Client: The site centres on a phenylalanine in one strand of the target, a phage tail protein from Leptospiraceae. My binder is a 64-residue helical miniprotein.

Target: MPDKIFDLDQLTVNFIVDGAPIDGSAGLVIDGDFLKIAKETAEETKTRKGTKGESYTVLSVEDNIRNVEISYLPGSSMIPVLQAIRQNKKSFGLAITNNSSPKYKFFAPSCTIADEPETVVNGKDGFKDYMFKIRCSDSDQIWSE

Starting binder: SKENIEEIVDALEDFVPIFKDDDDKKEFIRYLLYMLYQMLPYANDEIAPKIKKLIAEIKKILNQ

Predicted complex (target, then binder):
């Protein structure tokens, strides 16, 4: 298929707090990397050798813990929402969907905000973007089409 | 919003078939079930049946 196009308006981020979805798209940083999803563990297989030359390969327990970094412009209404979630130590669901190219779905039913985002102020540029680190204790993702 | 709930539910329909034979997803499925029950009061008449269907399918997986 020629001319597959990424359309930022087709990327949705939803925080699901006590069953209520909160649209996390307001004030996302659009210049640079604003969303990073990475597995916490890098290895998917391990091989161990026994003392007599046996070999034992373990497919890694699928540790589906993923760390999500999401960045907001300092004026985003999401900042006080996410800070309140962090301060109250609430868990939440996280759903990320791209309906343009590449089609992508991420889901994690139980996530927490791992750390307080840094507040950084520069006299020239004002407040810097806020990056929230989210730990998703179990997650999965699908690339479709 | 209502559109956001439907999008979440439609995405979850794609995940459920993957989990039916995967014991490593037990915690994922348990939290998913809990979350679906919490979402149900926010669903309209078009979406609530989809959530109920997912709940039923997940319970079936957990009971095997």
């Amino acid at each position: 298929m020629p001319d597959k196009i990424f359309d930022l308006d087709q990327l949705t981020v939803n925080f699901i707090v006590d069953g209520a979805p909160i649209d996390g798209s307001a004030g996302l940083v659009i210049d640079g990397d604003f969303l990073k999803i990475a597995k916490e563990t890098a290895e998917e297989t391990k091989t161990r050798k026994g003392t007599k030359g046996e070999s034992y390969t373990v497919l890694s327990v699928e540790d589906n813990i993923r760390n999500v970094e999401i960045s907001y412009l300092p004026g985003s209404s999401m900042i006080p929402v996410l800070q309140a979630i962090r301060q109250n130590k609430k868990s939440f669901g996280l759903a990320i969907t791209n309906n343009s190219s590449p089609k992508y779905k991420f889901f994690a039913p139980s996530c927490t905000i791992a750390d307080e985002p840094e507040t950084v102020v520069n006299g020239k540029d004002g407040f810097k973007d806020y990056m929230f680190k989210i730990r998703c204790s179990d997650s999965d993702q699908i690339w479709s089409e | 919003s209502k559109e956001n709930i439907e999008e979440i539910v439609d995405a979850l329909e794609d995940f459920v078939p993957i989990f039916k034979d995967d014991d490593d997803k037990k915690e994922f499925i348990r939290y998913l079930l809990y979350m679906l029950y919490q979402m149900l009061p926010y669903a309209n008449d078009e979406i609530a049946p989809k959530i109920k269907k997912l709940i039923a399918e997940i319970k079936k997986i957990l009971n095997q």

Consultant: That ring is the target's Phe107, covered by the binder's first two helices. Every structure and effect here is predicted, with no binding measurements behind it.

Client: Binder Tyr42 rests on target Gly19 and Ala20. Which binds more strongly, Y42H or the starting design?

Consultant: Neither; they look equivalent in the prediction. Histidine covers the same two residues, so the start remains the working design.

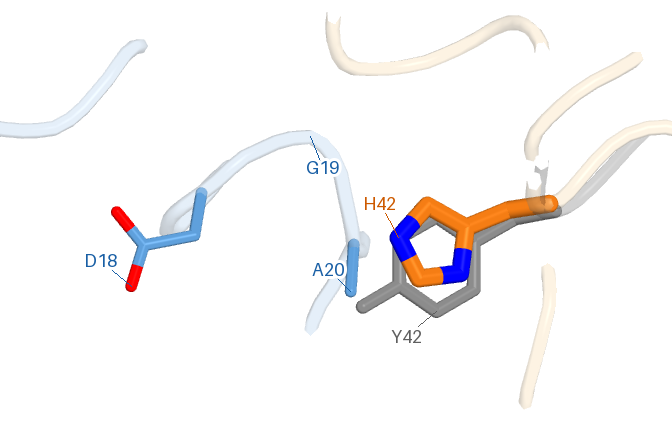
Y42H beside target Asp18, Gly19 and Ala20, with the old side chain gray, the new one orange and target residues blue. Throughout, dashed lines are the polar contacts of just the one model drawn; the description keeps to bonds found in a majority of the models.

Client: Binder Leu12 touches target Phe107, while Asp10 and Phe19 only graze target Lys105 and Asp140. How would D10L, L12Y and F19L fare together?

Consultant: Likely far worse. No reliable pose emerges, so the blame cannot be assigned.

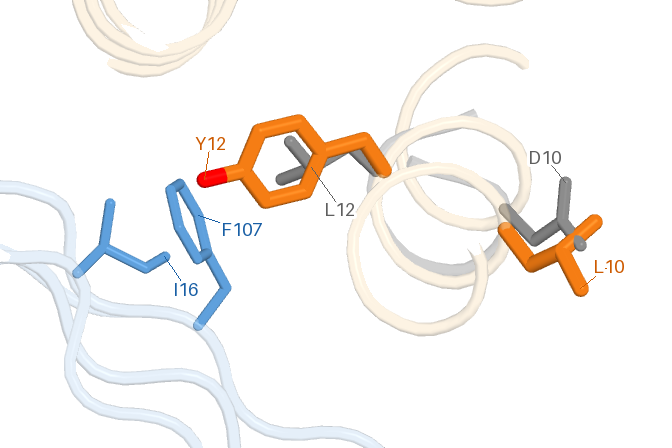
L12Y and D10L, with target Ile16 and Phe107.

Client: Binder Ile18 lies against target Ile142. How is binding affected by I18H?

Consultant: Positively, in the model. Histidine keeps Ile142 and hydrogen-bonds to target Asp140, probably suiting this partly polar spot. I18H joins the working design.

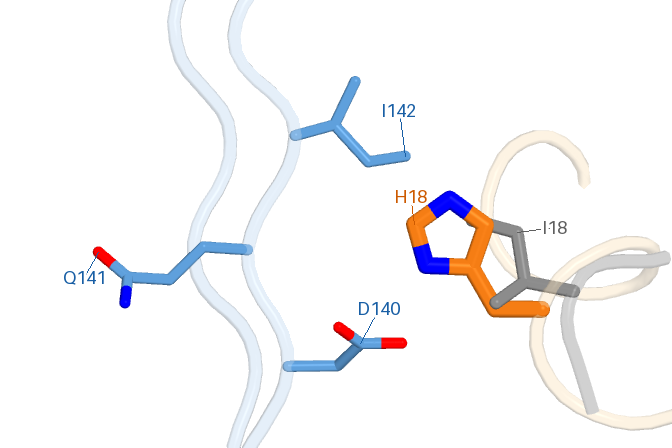
I18H with target Asp140, Gln141 and Ile142.

Client: Binder Phe15 spans target residues 105 to 107 and 140 to 142. With His18 on Asp140 and Ile142, and Tyr42 on Gly19 and Ala20, should F15L, H18E and Y42H keep, gain or lose binding?

Consultant: They are expected to lose a great deal. Leu15 retains only Ile142, Glu18 hardly reaches it, and His42 keeps its contacts. The first two are the likelier culprits.

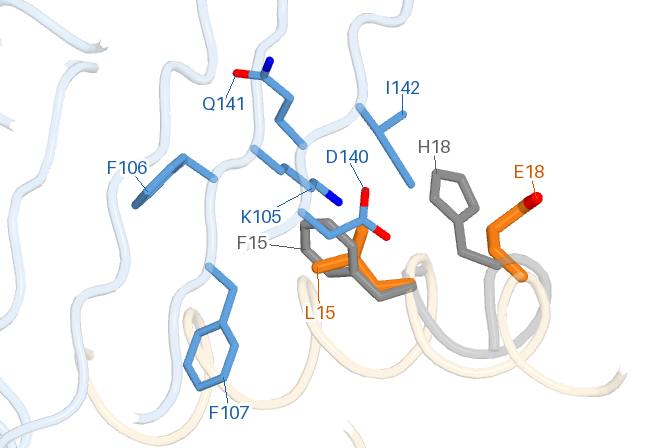
F15L and H18E, with target Lys105 to Phe107 and Asp140 to Ile142.

Client: Binder Tyr31 contacts target Pro109 and Ser110. Is Y31A worse at binding?

Consultant: No, they are predicted to be comparable. Alanine still touches Pro109, so the ring seems dispensable. The working design keeps Tyr31.

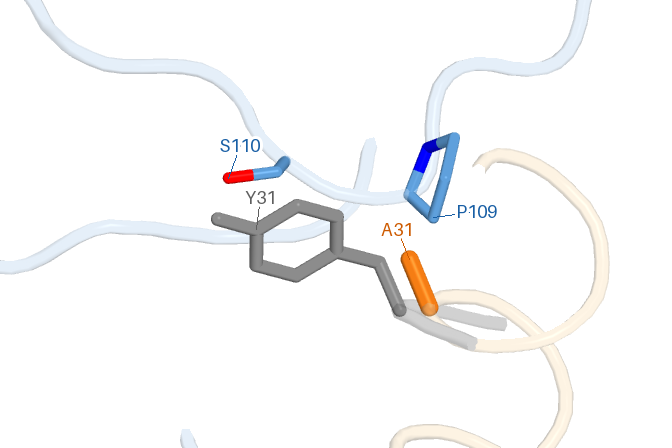
Y31A with target Pro109 and Ser110.

Client: Binder Leu12, Phe15 and Phe28 all meet target Phe107. How does a mutant with L12N, F15W and F28Y rank?

Consultant: The working design is predicted to bind far more strongly. The mutant has no dependable pose; added polarity and bulk may both disturb this greasy cluster.

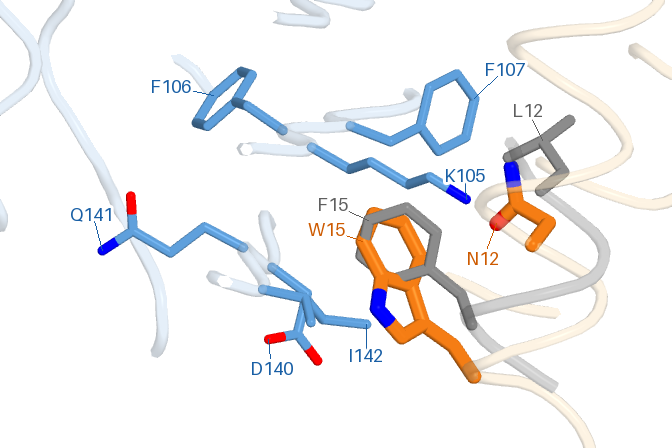
F15W and L12N, with target Lys105 to Phe107 and Asp140 to Ile142.

Client: Binder Ile8 covers target Asn14, Ile16 and Pro21, His18 bonds to Asp140, and Tyr31 touches Pro109. How would I8S, H18N and Y31W fare?

Consultant: Likely much worse, again without a trustworthy pose. Serine would give up hydrophobic packing, but its effect is not isolated.

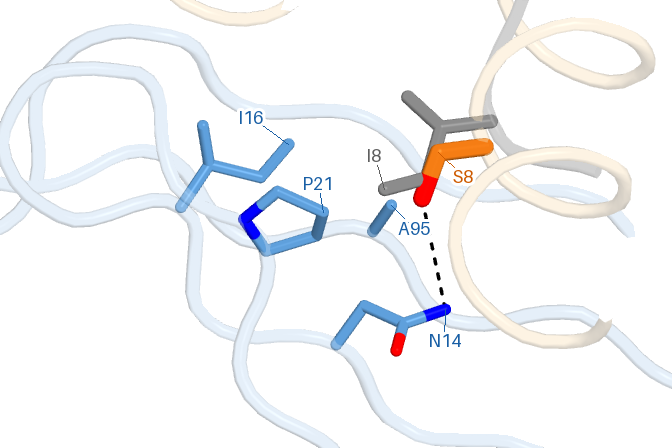
I8S with target Asn14, Ile16, Pro21 and Ala95.

Client: Binder Ala11 touches target Lys105. What does A11M do to binding?

Consultant: It improves it, by prediction. Methionine also reaches target Phe107, plausibly filling space that alanine leaves empty. A11M is carried forward.

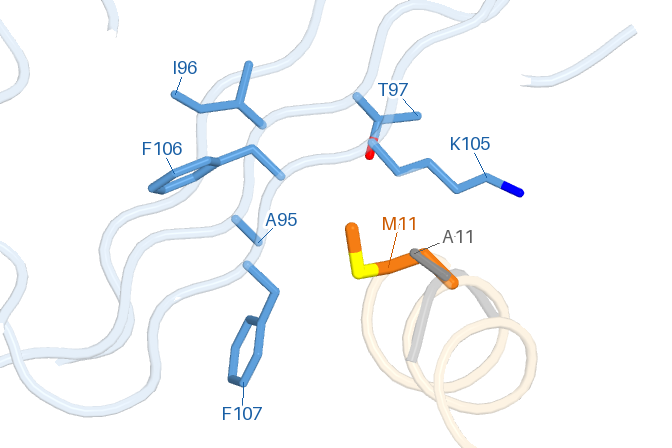
A11M with target Ala95 to Thr97 and Lys105 to Phe107.

Client: Binder Ser1 brushes target Pro21, Leu12 touches Phe107, and Gln38 touches Asp18. Do S1E, L12F and Q38R keep, gain or lose binding?

Consultant: They are likely to gain. Phe12 sits against Phe107, Arg38 forms a salt bridge with Asp18, and Glu1 has no lasting contact. The ring or the charge could be responsible. All three stay, although binder His18 loses its hold on Asp140.

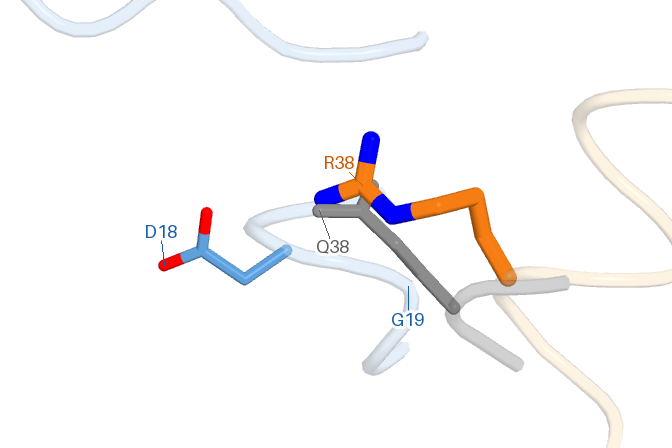
Q38R with target Asp18 and Gly19.

Client: Binder Phe19 now leans on target Asp140. Is F19Y worse?

Consultant: Yes, far worse in the prediction. The hydroxyl hydrogen-bonds to Asp140, but binder Met11 and Phe15 lose target Phe106. Accommodating that bond may pull the helix out of place.

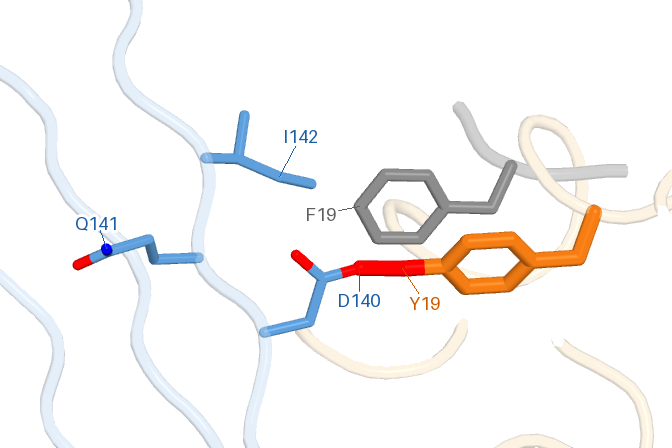
F19Y with target Asp140, Gln141 and Ile142.

Client: Binder His18 still touches target Ile142. How does H18E alone rank?

Consultant: The working design is predicted to be much stronger. Glutamate leaves Ile142 and just grazes target Gln10, perhaps repelled by Asp140. This could also explain the earlier triple mutant containing it.

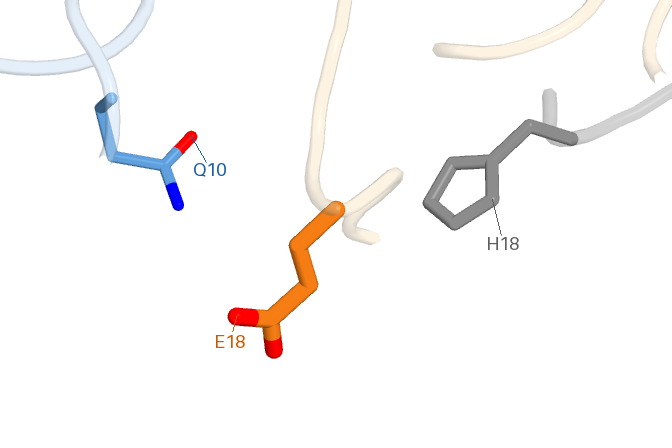
H18E near target Gln10, with the old binder laid onto the new pose.

Client: Binder Tyr42 now also bonds to the backbone of target Asp18, while Tyr34 and Asp45 have no steady partners. How would Y34E, Y42H and D45E fare?

Consultant: Likely on par, so none is adopted. His42 preserves the bond and the packing, and both glutamates stay free. Binder Arg38 loses its salt bridge, which suggests that bridge is not essential.

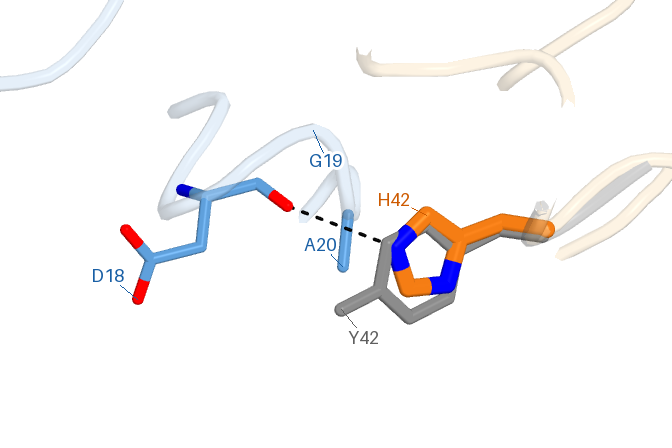
Y42H with target Asp18, Gly19 and Ala20.

Client: Binder Lys25, in a loop, forms a salt bridge with target Asp140. How is binding affected by K25Y?

Consultant: Very negatively, in the model. Tyrosine finds no stable partner, and binder His18 comes off Ile142. The positive charge probably anchors this end.

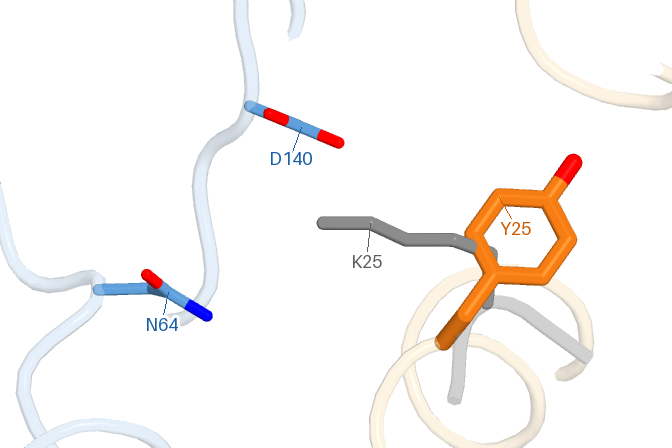
K25Y with target Asn64 and Asp140.

Client: Binder Phe12 touches target Phe107, Met35 touches Ile16 and Phe107, and Met39 touches Ile16 and Gly19. Should F12L, M35I and M39F keep, gain or lose binding?

Consultant: A large loss is expected. Leu12 and Phe39 keep those partners, while Ile35 trades Phe107 for Pro109. Poorer coverage of Phe107 is plausible, but the mutations cannot be separated.

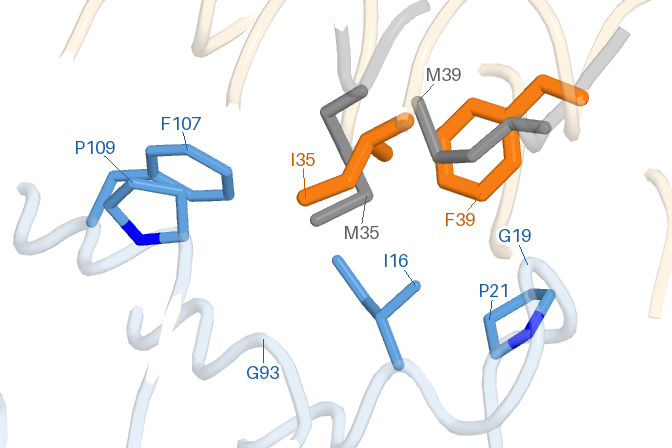
M35I and M39F, with target Ile16, Gly19, Pro21, Phe107 and Pro109.

Client: Staying with binder Phe12 on target Phe107, is F12G worse?

Consultant: Yes, it is predicted to be far worse. The contact disappears. Glycine probably leaves a cavity and may loosen the helix too.

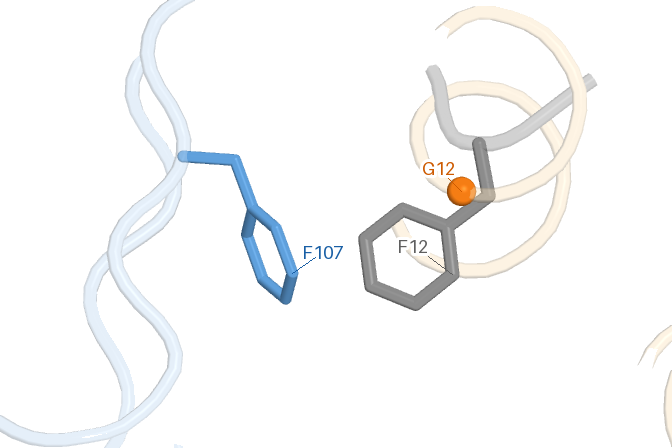
F12G with target Phe107.

Client: Binder Met11 now spans target Ala95, Ile96 and residues 105 to 107. Phe28 touches Phe107, Ser139 and Asp140, and Tyr42 lies along Asp18 to Ala20. How does the M11Q, F28Y and Y42T mutant rank?

Consultant: The working design is predicted to be far stronger, and the mutant's pose is uncertain. Polar groups around Phe107 may be costly, though no single cause is established.

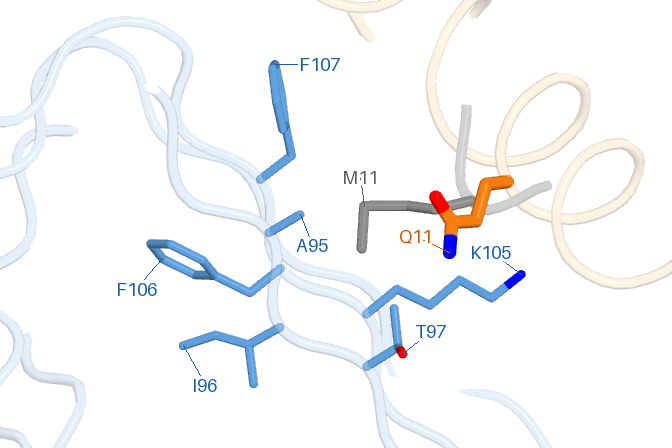
M11Q with target Ala95 to Thr97 and Lys105 to Phe107.

Client: Binder Asn4 bonds to target Asn14 and touches Asp23, Asp14 pairs with target Lys105, and Lys50 has no steady contact. How would N4P, D14E and K50R fare?

Consultant: Likely better, and all three enter the working design. Pro4 gives up the hydrogen bond but packs against Asn14, Pro21, Ile22 and Asp23. Glu14 keeps the salt bridge and adds Ile142, while Arg50 stays clear. Proline often suits a helix's first turn, but either gain in packing could matter.

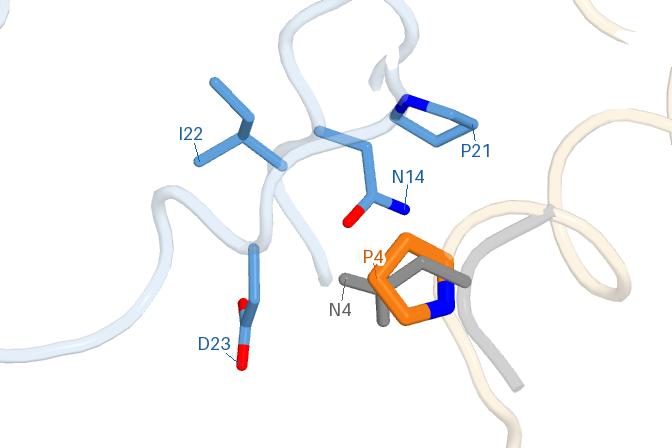
N4P with target Asn14, Pro21, Ile22 and Asp23.

Client: Binder Tyr42 now covers target Gly19, Ala20 and Pro21. How is binding affected by Y42H here?

Consultant: Very negatively, by prediction. The pose changes and histidine loses the target. The same mutation looked neutral before, so its effect seems to depend on the surrounding sequence; the contacts do not explain why.

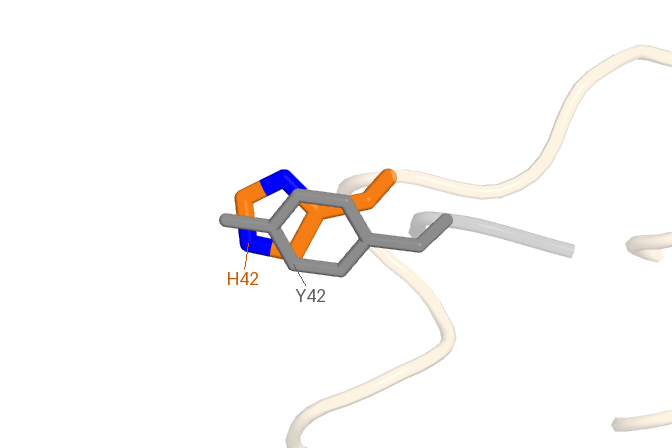
Y42H with the old binder laid onto the new pose and no target residue close enough to draw.

Client: Binder Pro4 touches target Asn14 and Pro21 to Asp23, Phe12 touches Phe107, and Lys25 pairs with Asp140. Do P4T, F12L and K25D keep, gain or lose binding?

Consultant: They are likely to lose heavily. Thr4 and Leu12 retain those contacts, but Asp25 has none. Charge reversal beside Asp140 would fit the K25Y result, although the other mutations may contribute.

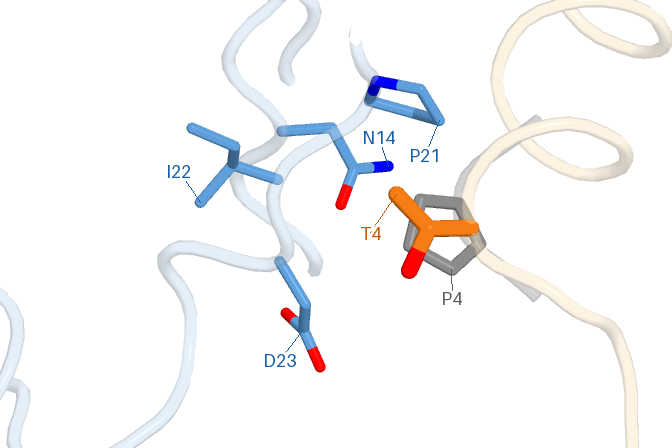
P4T with target Asn14, Pro21, Ile22 and Asp23.

Client: Which design is best overall?

Consultant: The working design with S1E, N4P, A11M, L12F, D14E, I18H, Q38R and K50R. It is predicted to bind far better than the start, with a confidently modelled interface.

Final binder: EKEPIEEIVDMFEEFVPHFKDDDDKKEFIRYLLYMLYRMLPYANDEIAPRIKKLIAEIKKILNQ

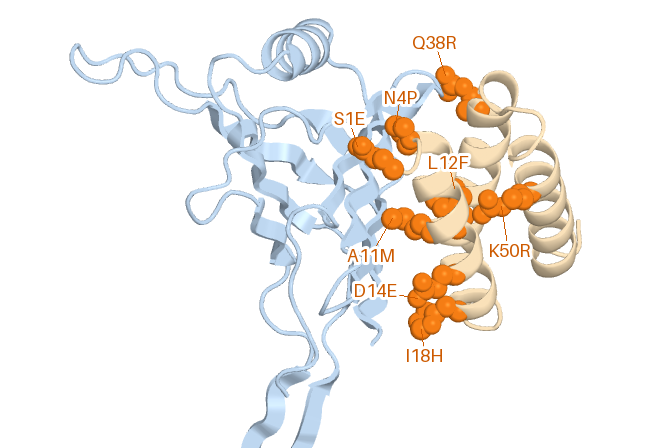
The final complex, with the target pale blue, the binder pale orange and side chains that differ from the start as orange spheres.

Client: What does this target want from a binder?

Consultant: The predictions favor hydrophobic cover for target Phe107, supplied by binder Met11, Phe12, Phe15, Phe28, Leu32 and Met35. The clearest evidence is for a long side chain at 11 and a substantial one at 12. Binder Ile8, Met39 and Pro4 extend that packing toward target Ile16 and Pro21, though none is tested alone.

Around target Asp140 and Ile142, they favor binder Lys25, His18 and Phe19. Binder Glu14 pairs with target Lys105 and Arg38 meets target Asp18, with their individual value unproven. The ring at binder position 31 looks optional, whereas Tyr42 is safer kept. The predictions argue against glycine at 12, an acid at 18, a hydroxyl on Phe19, removing the positive charge at 25 and, more tentatively, polar substitutions around target Phe107.